Substitutions in a minibinder against a Nitrospirota CBS domain protein

The target is a CBS domain-containing protein from Nitrospirota, possibly one domain of a longer chain. The site spans helices and neighboring loops, mixing hydrophobic and charged side chains.

Target sequence: MNARDIMIRQAHTIPPQCTIGEALRQMADLRLQAFPVVDEKKILLGTLNFWQILERAMPSYISQGDLPDVRFAPDLVQFHERLGELKPNRVTQVMNPHPPCVRPDDSVLACATLIMKTPKTVYLLPVVEGDRQLVGIISAWDVIKEIAG

Starting binder, 94 residues: SSPAADRLRDELRELAERSDSPMVKISLRAVEEADGDPERFLELMIEEEDGPFAMIYALVEIPPKTLGAVFREVAARNPEAVARLARKLLEDLQ

Co-folded model of the target and the binder:
Amino acid sequence: MNARDIMIRQAHTIPPQCTIGEALRQMADLRLQAFPVVDEKKILLGTLNFWQILERAMPSYISQGDLPDVRFAPDLVQFHERLGELKPNRVTQVMNPHPPCVRPDDSVLACATLIMKTPKTVYLLPVVEGDRQLVGIISAWDVIKEIAG
Amino acid sequence: SSPAADRLRDELRELAERSDSPMVKISLRAVEEADGDPERFLELMIEEEDGPFAMIYALVEIPPKTLGAVFREVAARNPEAVARLARKLLEDLQ
């Protein structure tokens, strides 16, 4: 079983001109935490996930992985204000331009191994061919659930 | 009735006139049910299955001076309620 057998071929993608605010709106409406960023030829430019936006908008003690302090409503207010400053910017300012990727002929076990050894912020694994042309995505969550199950 | 919650309700009604998003509908339903109670609004958003995504949409679309006033008012009376919302957002959007 290879990446091509489990990948989502018609993935939602965003262009590099997309703003952070529009990407967040799409994440909410589609209930997705991450998107591939592609150009008009479907060449993969990077990946955007929700945590990359959070790291830019939140105070550093929160972005280091700790839960918000229960006594500080200012943290959520600060987040909202900083989000207002960030949301007109392009997604390319916060995306990962060098995400881990697989090819369609890579094994599902190799995909799972790559997901398991990568930091907690990997939500999707782009599947690429040729000169990094996106042909699908693999949901990291779905691969983990399939293997655990 | 909280003036911050009433203003948020007006903003969400206006947003619902220009958006077909199911996230806006969730937030509007919550603010209408809360009926001027800002803490109740946050609790309803926490309880909704898609509440975290609806809150992200609201954070993008509603000005910080409006939604932030709700956060500040609830935090002054019950900071644990605001912290529960923040934890729910982080847990569900991991």

The binder's helix 4 lies across target L24, R25, A28 and H80, while helices 5 and 6 reach target L76 and F50, respectively. All structures and outcomes here come from prediction, with nothing measured at the bench. Each design is compared with the template, the best design so far, and substitutions always refer to the binder.

1. M23F/F71A changes M23 in helix 2, which rests on target A28, and F71 in helix 5, which covers target L76 and V77. The design comes out far behind in the prediction. It has no reliable placement on the target, so new contacts cannot be read. Crowding at 23 or lost hydrophobic bulk at 71 could be responsible.

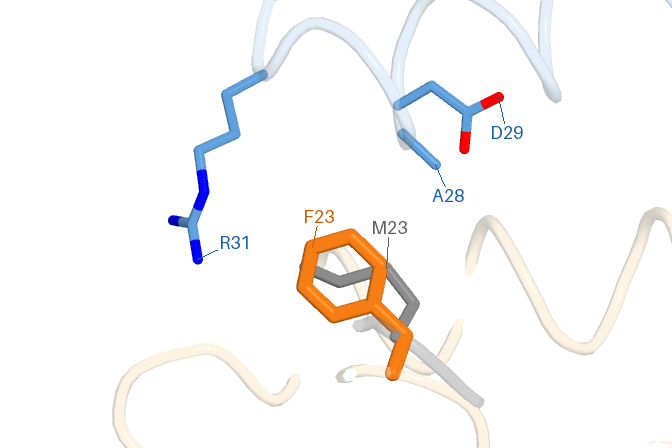
M23F near target A28, D29 and R31, with the old side chain gray, the new one orange and target residues blue. These views use one predicted model apiece and draw its polar contacts as dashes; a bond that most other predictions lack is treated as absent in the text.

2. F53Y/L90I alters F53 in helix 4, against target A28 and R31, and L90 in helix 6, against target W51. The pair is predicted to strengthen binding and becomes the template. Y53 keeps the ring's contacts, reaches target F50 and hydrogen bonds to target Q33, while I90 only grazes target M58. The added hydroxyl finding a polar partner is a likely reason, though neither substitution is tested alone.

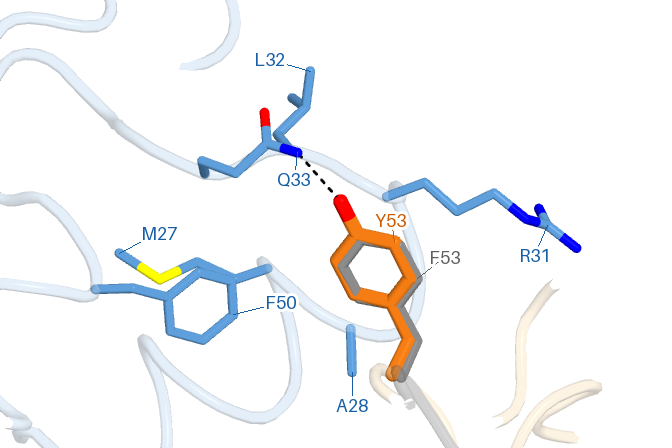
F53Y among target M27, A28, R31, Q33 and F50.

3. P64L/A83S replaces a loop proline beside target H80 and E81, and a helix 6 alanine touching target V70. Predicted affinity decreases. L64 meets the same partners, S83 lies against target F72, and binder V60 loses target R25. The contacts explain little; a looser loop or serine's weaker helix preference may matter.

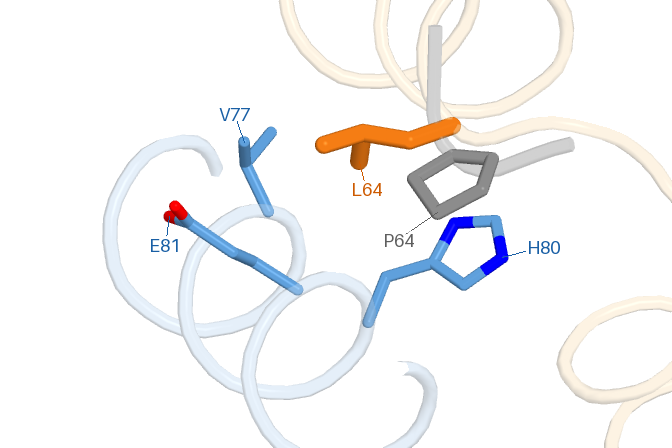
P64L beside target V77, H80 and E81.

4. Y53M/E80P exchanges the tyrosine that touches target A28, R31, Q33 and F50, along with a helix 6 glutamate that has no steady partner. This is predicted to weaken binding severely. No dependable complex emerges. Methionine lacks both ring and hydroxyl, and proline can disrupt a helix, so either may be the cause.

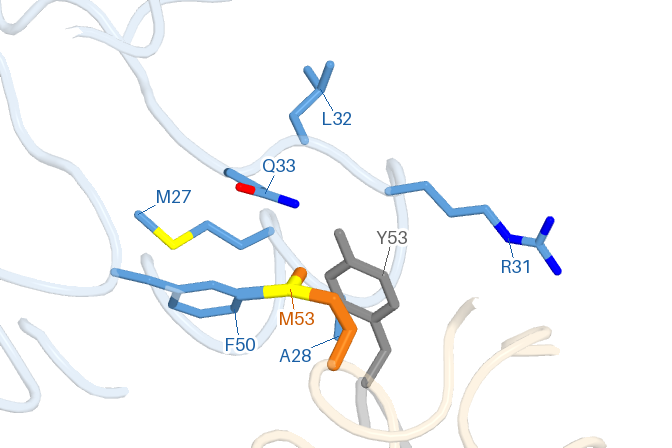
Y53M with target A28, R31, Q33 and F50.

5. F71L/L93F/Q94L changes F71, on target L76 and V77, L93, on target F50, and the terminal Q94, hydrogen bonded to target K120. The design comes out ahead in the prediction and is the new template. L71 retains target L76, and L94 meets target W51. F93 lies against target Q33 and F50, its backbone hydrogen bonding to target Y123. The binder's tail probably covers this aromatic patch more fully, although the three substitutions share the result.

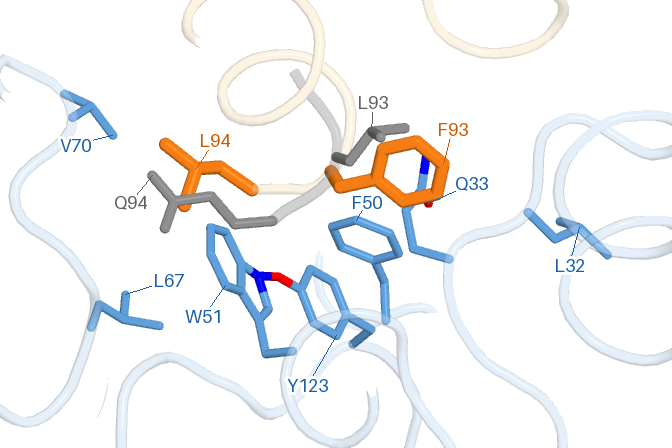
L93F and Q94L near target Q33, F50, W51 and Y123.

6. In L59M/L89I, the old L59 of helix 4 contacts target F79 and H80, with a backbone hydrogen bond to the latter, and L89 of helix 6 just brushes target L76. Predicted affinity increases, and both substitutions carry forward. M59 keeps those contacts and adds target L76, while I89 settles against target F50 and L76. Binder A86 also gains target L76, though L94 leaves target W51. Closer enclosure of that target leucine plausibly explains the gain.

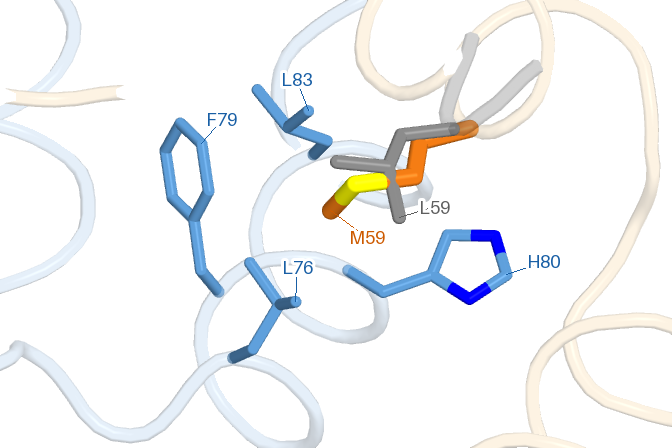
L59M among target L76, F79, H80 and L83.

7. E61L/R87Q replaces E61 of helix 4, salt bridged to target R25, and R87 of helix 6, resting on target A73. The change is predicted to impair binding. L61 still touches target R25 but cannot pair with its charge, and Q87 hydrogen bonds to the backbone of target V70. The lost salt bridge may outweigh new contacts from binder I90 and L94 to target W51.

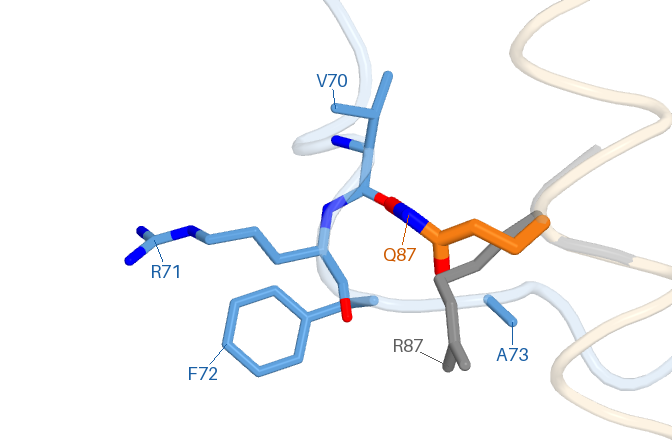
R87Q beside target V70, R71, F72 and A73.

8. V60F/P64Q/I90V involves V60 of helix 4, seated against target G21, L24 and R25 with a backbone hydrogen bond to target K87. P64 skims target H80, and I90 now touches target P74. Predicted affinity decreases sharply. F60 lies against target L24, L83 and K87, Q64 against target H80, and V90 against target I62. The whole binder shifts, and its Y53 loses target R31 and Q33. A ring may be too large for the valine's seat.

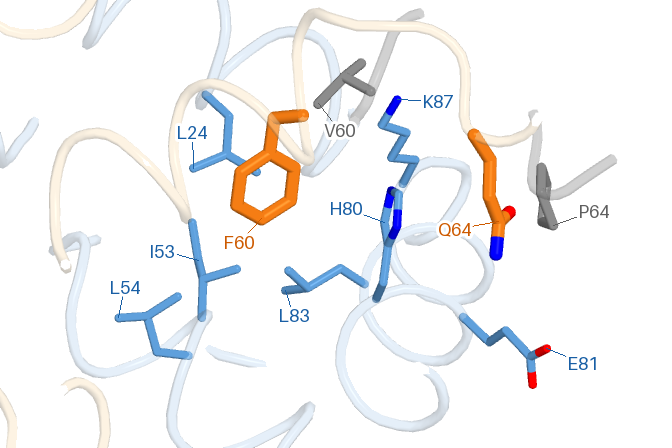
V60F and P64Q near target L24, H80, L83 and K87.

9. D50Y/L67F swaps a loop aspartate salt bridged to target R31 and a helix 5 leucine lying on target H80. The design comes out behind in the prediction. Both rings keep their predecessors' partners, but the salt bridge is gone. Tyrosine may be a poor trade for a complementary charge, and F67 could also contribute.

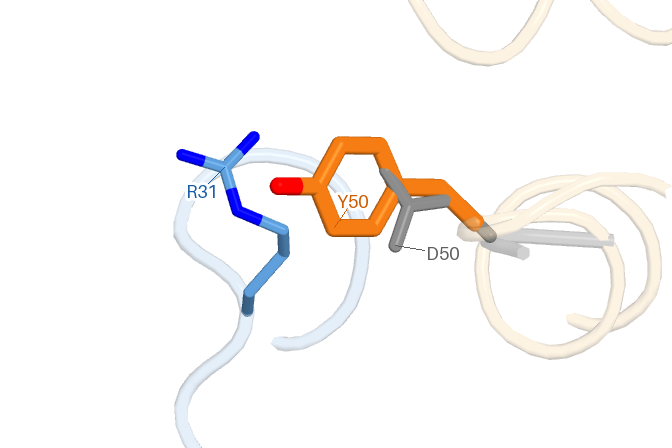
D50Y next to target R31.

10. P64H/I90L revisits P64, at the edge of target H80, and I90, on target P74. Predicted binding is about the same, and the template stays. H64 hydrogen bonds to the backbone of target H80 and G84, and L90 adds target Y61. However, binder M59 and I62 lose their backbone hydrogen bonds to target H80, with M59 switching to target K87. Gains and losses appear to cancel.

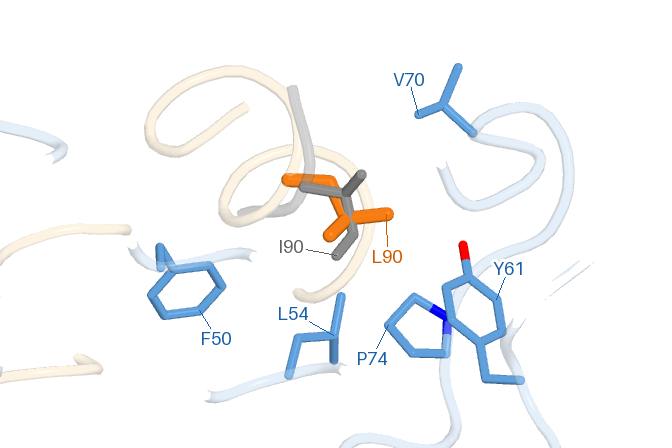
I90L among target F50, Y61, V70 and P74.

11. L67V/F93Y shortens the leucine on target H80 and adds a hydroxyl to F93, which in the template contacts target M27, Q33 and F50 and makes a backbone hydrogen bond to target Y123. The pair is predicted to weaken binding. Both side chains keep their neighbors, but the bond to target Y123 disappears, as do those from binder M59 and I62 to target H80. Small changes in shape may be pulling the backbone out of register.

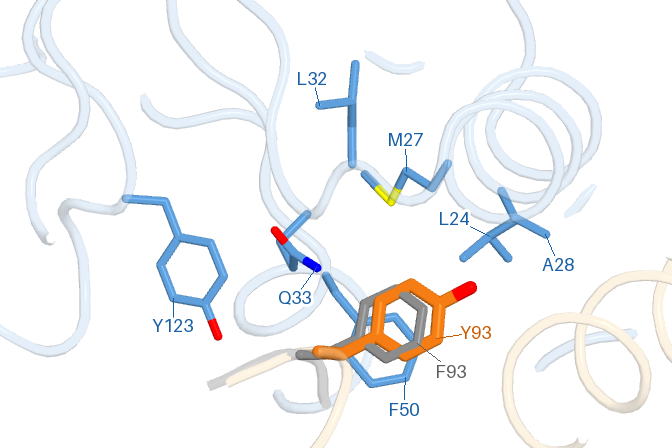
F93Y with target M27, Q33, F50 and Y123.

12. L67F/F93I changes the same residues, L67 on target H80 and F93 against target M27, Q33 and F50. This design comes out far behind in the prediction. F67 stays on target H80. I93 keeps target F50 and makes a backbone hydrogen bond to target Q33, but loses target M27 and Y123; binder Y53 also loses its bond to target Q33. Design 9 carries L67F with a smaller drop, which suggests that losing the ring at 93 is costly.

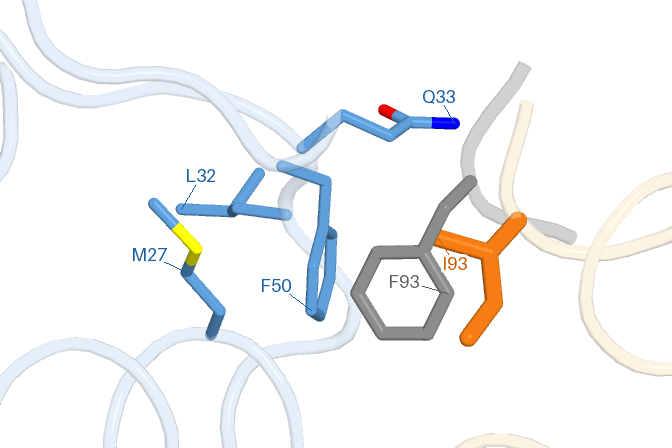
F93I near target M27, L32, Q33 and F50.

13. I56M/L67G/A86V alters I56 of helix 4, on target L24 and F50, L67, on target H80, and A86 of helix 6, on target P74 and L76. The combination is predicted to impair binding greatly. M56 trades target L24 for F79, G67 scarcely reaches target H80, and V86 trades target P74 for P68. Binder R87, I89 and I90 also lose contacts. Valine may displace helix 6, while glycine removes a side chain and may destabilize helix 5.

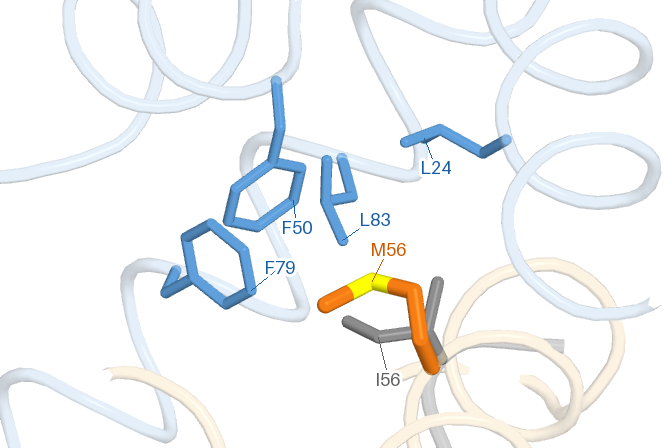
I56M among target L24, F50, F79 and L83.

14. E61D/I89M shortens the glutamate paired with target R25 and replaces the isoleucine touching target F50 and L76. There is a large decrease in predicted affinity. D61 keeps the salt bridge but no longer lies along the arginine, and M89 keeps only target L76. Charge alone apparently does not secure the fit, though the loss could come from either position.

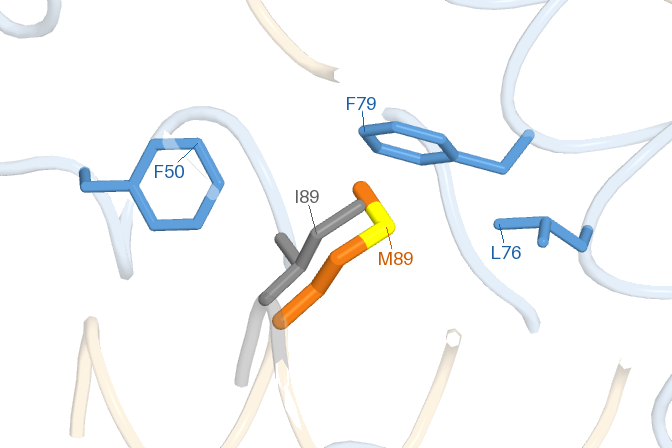
I89M beside target F50, L76 and F79.

15. M23W/R72L changes M23, on target A28, and R72 of helix 5, which touches target V77 and forms a salt bridge with target E81. These substitutions are predicted to weaken binding substantially. W23 spreads over target A28, D29 and R31, hydrogen bonding to D29 and the A28 backbone, but binder D50 no longer lies against target R31. L72 keeps target V77 without the salt bridge. That lost charge pair, or crowding by tryptophan, may outweigh the additions.

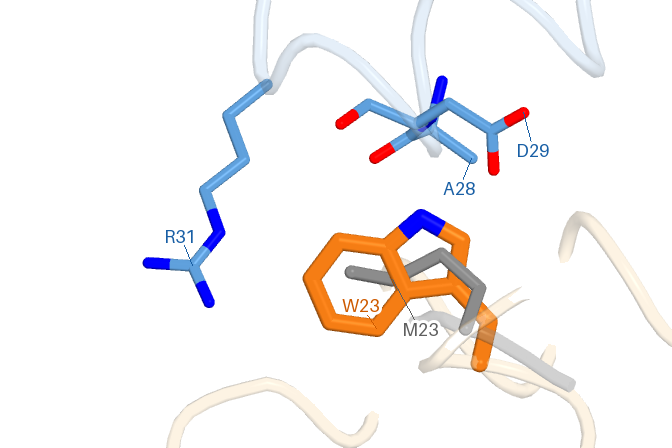
M23W against target A28, D29 and R31.

16. L85V/R87Y/L94F replaces L85 of helix 6, on target L76, R87, on target A73, and L94, on target P68. Predicted affinity is essentially unchanged, so the template is kept. V85 retains its partner, Y87 lies along target R71, F72 and A73 with hydrogen bonds to their loop's backbone, and F94 adds target W51 and L67. Binder I89 loses target L76, which may offset these peripheral gains.

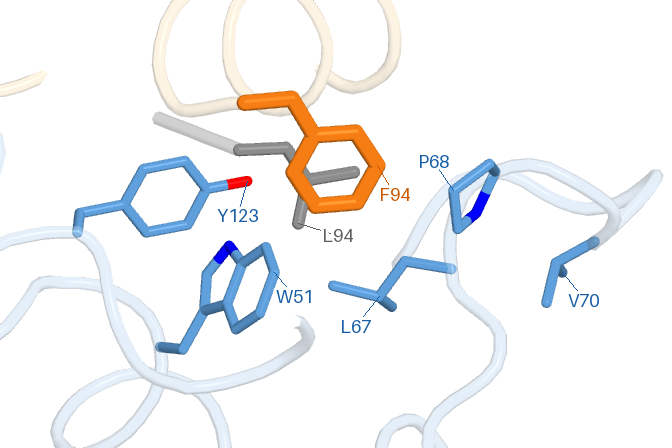
L94F near target W51, L67, P68 and Y123.

17. L67E/L71M changes two helix 5 leucines, which touch target H80 and L76, respectively. The design lands far behind in the prediction. E67 makes only glancing contact with target H80, and M71 moves from target L76 to H80. Binder M59 also loses target L76, and I62 its backbone bond to target H80. A charge probably suits this hydrophobic cluster poorly, though methionine may share the cost.

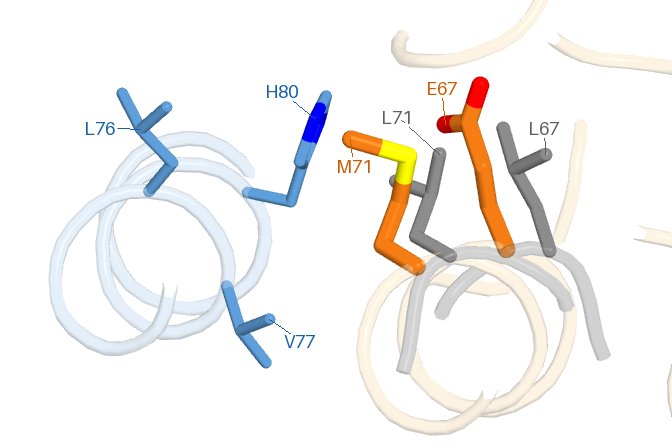
L71M and L67E with target L76, V77 and H80.

18. M23Y/E61W places aromatic rings at M23, on target A28, and E61, salt bridged to target R25. Predicted affinity decreases steeply. The binder's position is too uncertain to assign contacts. Tryptophan cannot supply the charge, and tyrosine may crowd position 23, as the other rings tried there may have done.

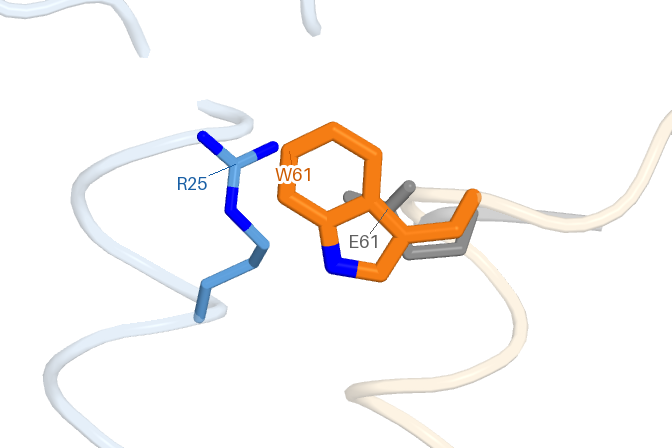
E61W beside target R25, with the variant laid onto the template's pose.

The best overall is design 6, which carries F53Y/L59M/F71L/L89I/L90I/L93F/Q94L. It has a confidently modelled interface and comes out far ahead of the starting binder in the prediction.

Final binder: SSPAADRLRDELRELAERSDSPMVKISLRAVEEADGDPERFLELMIEEEDGPYAMIYAMVEIPPKTLGAVLREVAARNPEAVARLARKIIEDFL

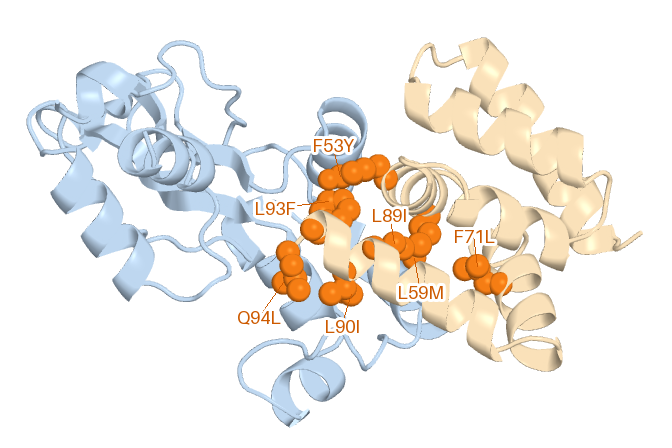
The final complex, with the target pale blue, the binder pale orange and side chains that differ from the start as orange spheres.

The predictions favor a closely fitted hydrophobic center, though every design combines substitutions and each single preference is an inference. On the binder, M59, L71, L85, A86 and I89 surround target L76, I56 covers target L24 and F50, and a compact V60 sits against target G21 and L24. Leucine suits position 67 on target H80, since every design replacing it falls behind. Rings are favored at two places: tyrosine at 53, whose hydroxyl reaches target Q33, and phenylalanine at 93, against target M27 and F50.

Around this center, the predictions favor keeping the salt bridges from binder D50, E61 and R72 to target R31, R25 and E81, respectively, along with backbone hydrogen bonds to target H80, K87 and Y123. Binder positions 64, 87, 90 and 94 accept some alternatives without a predicted gain. The changes to avoid are rings at 23 or 60, loss of the rings at 53 or 93, glycine or a charge at 67, and extra contacts bought at the expense of a charge pair or the fit around target L76.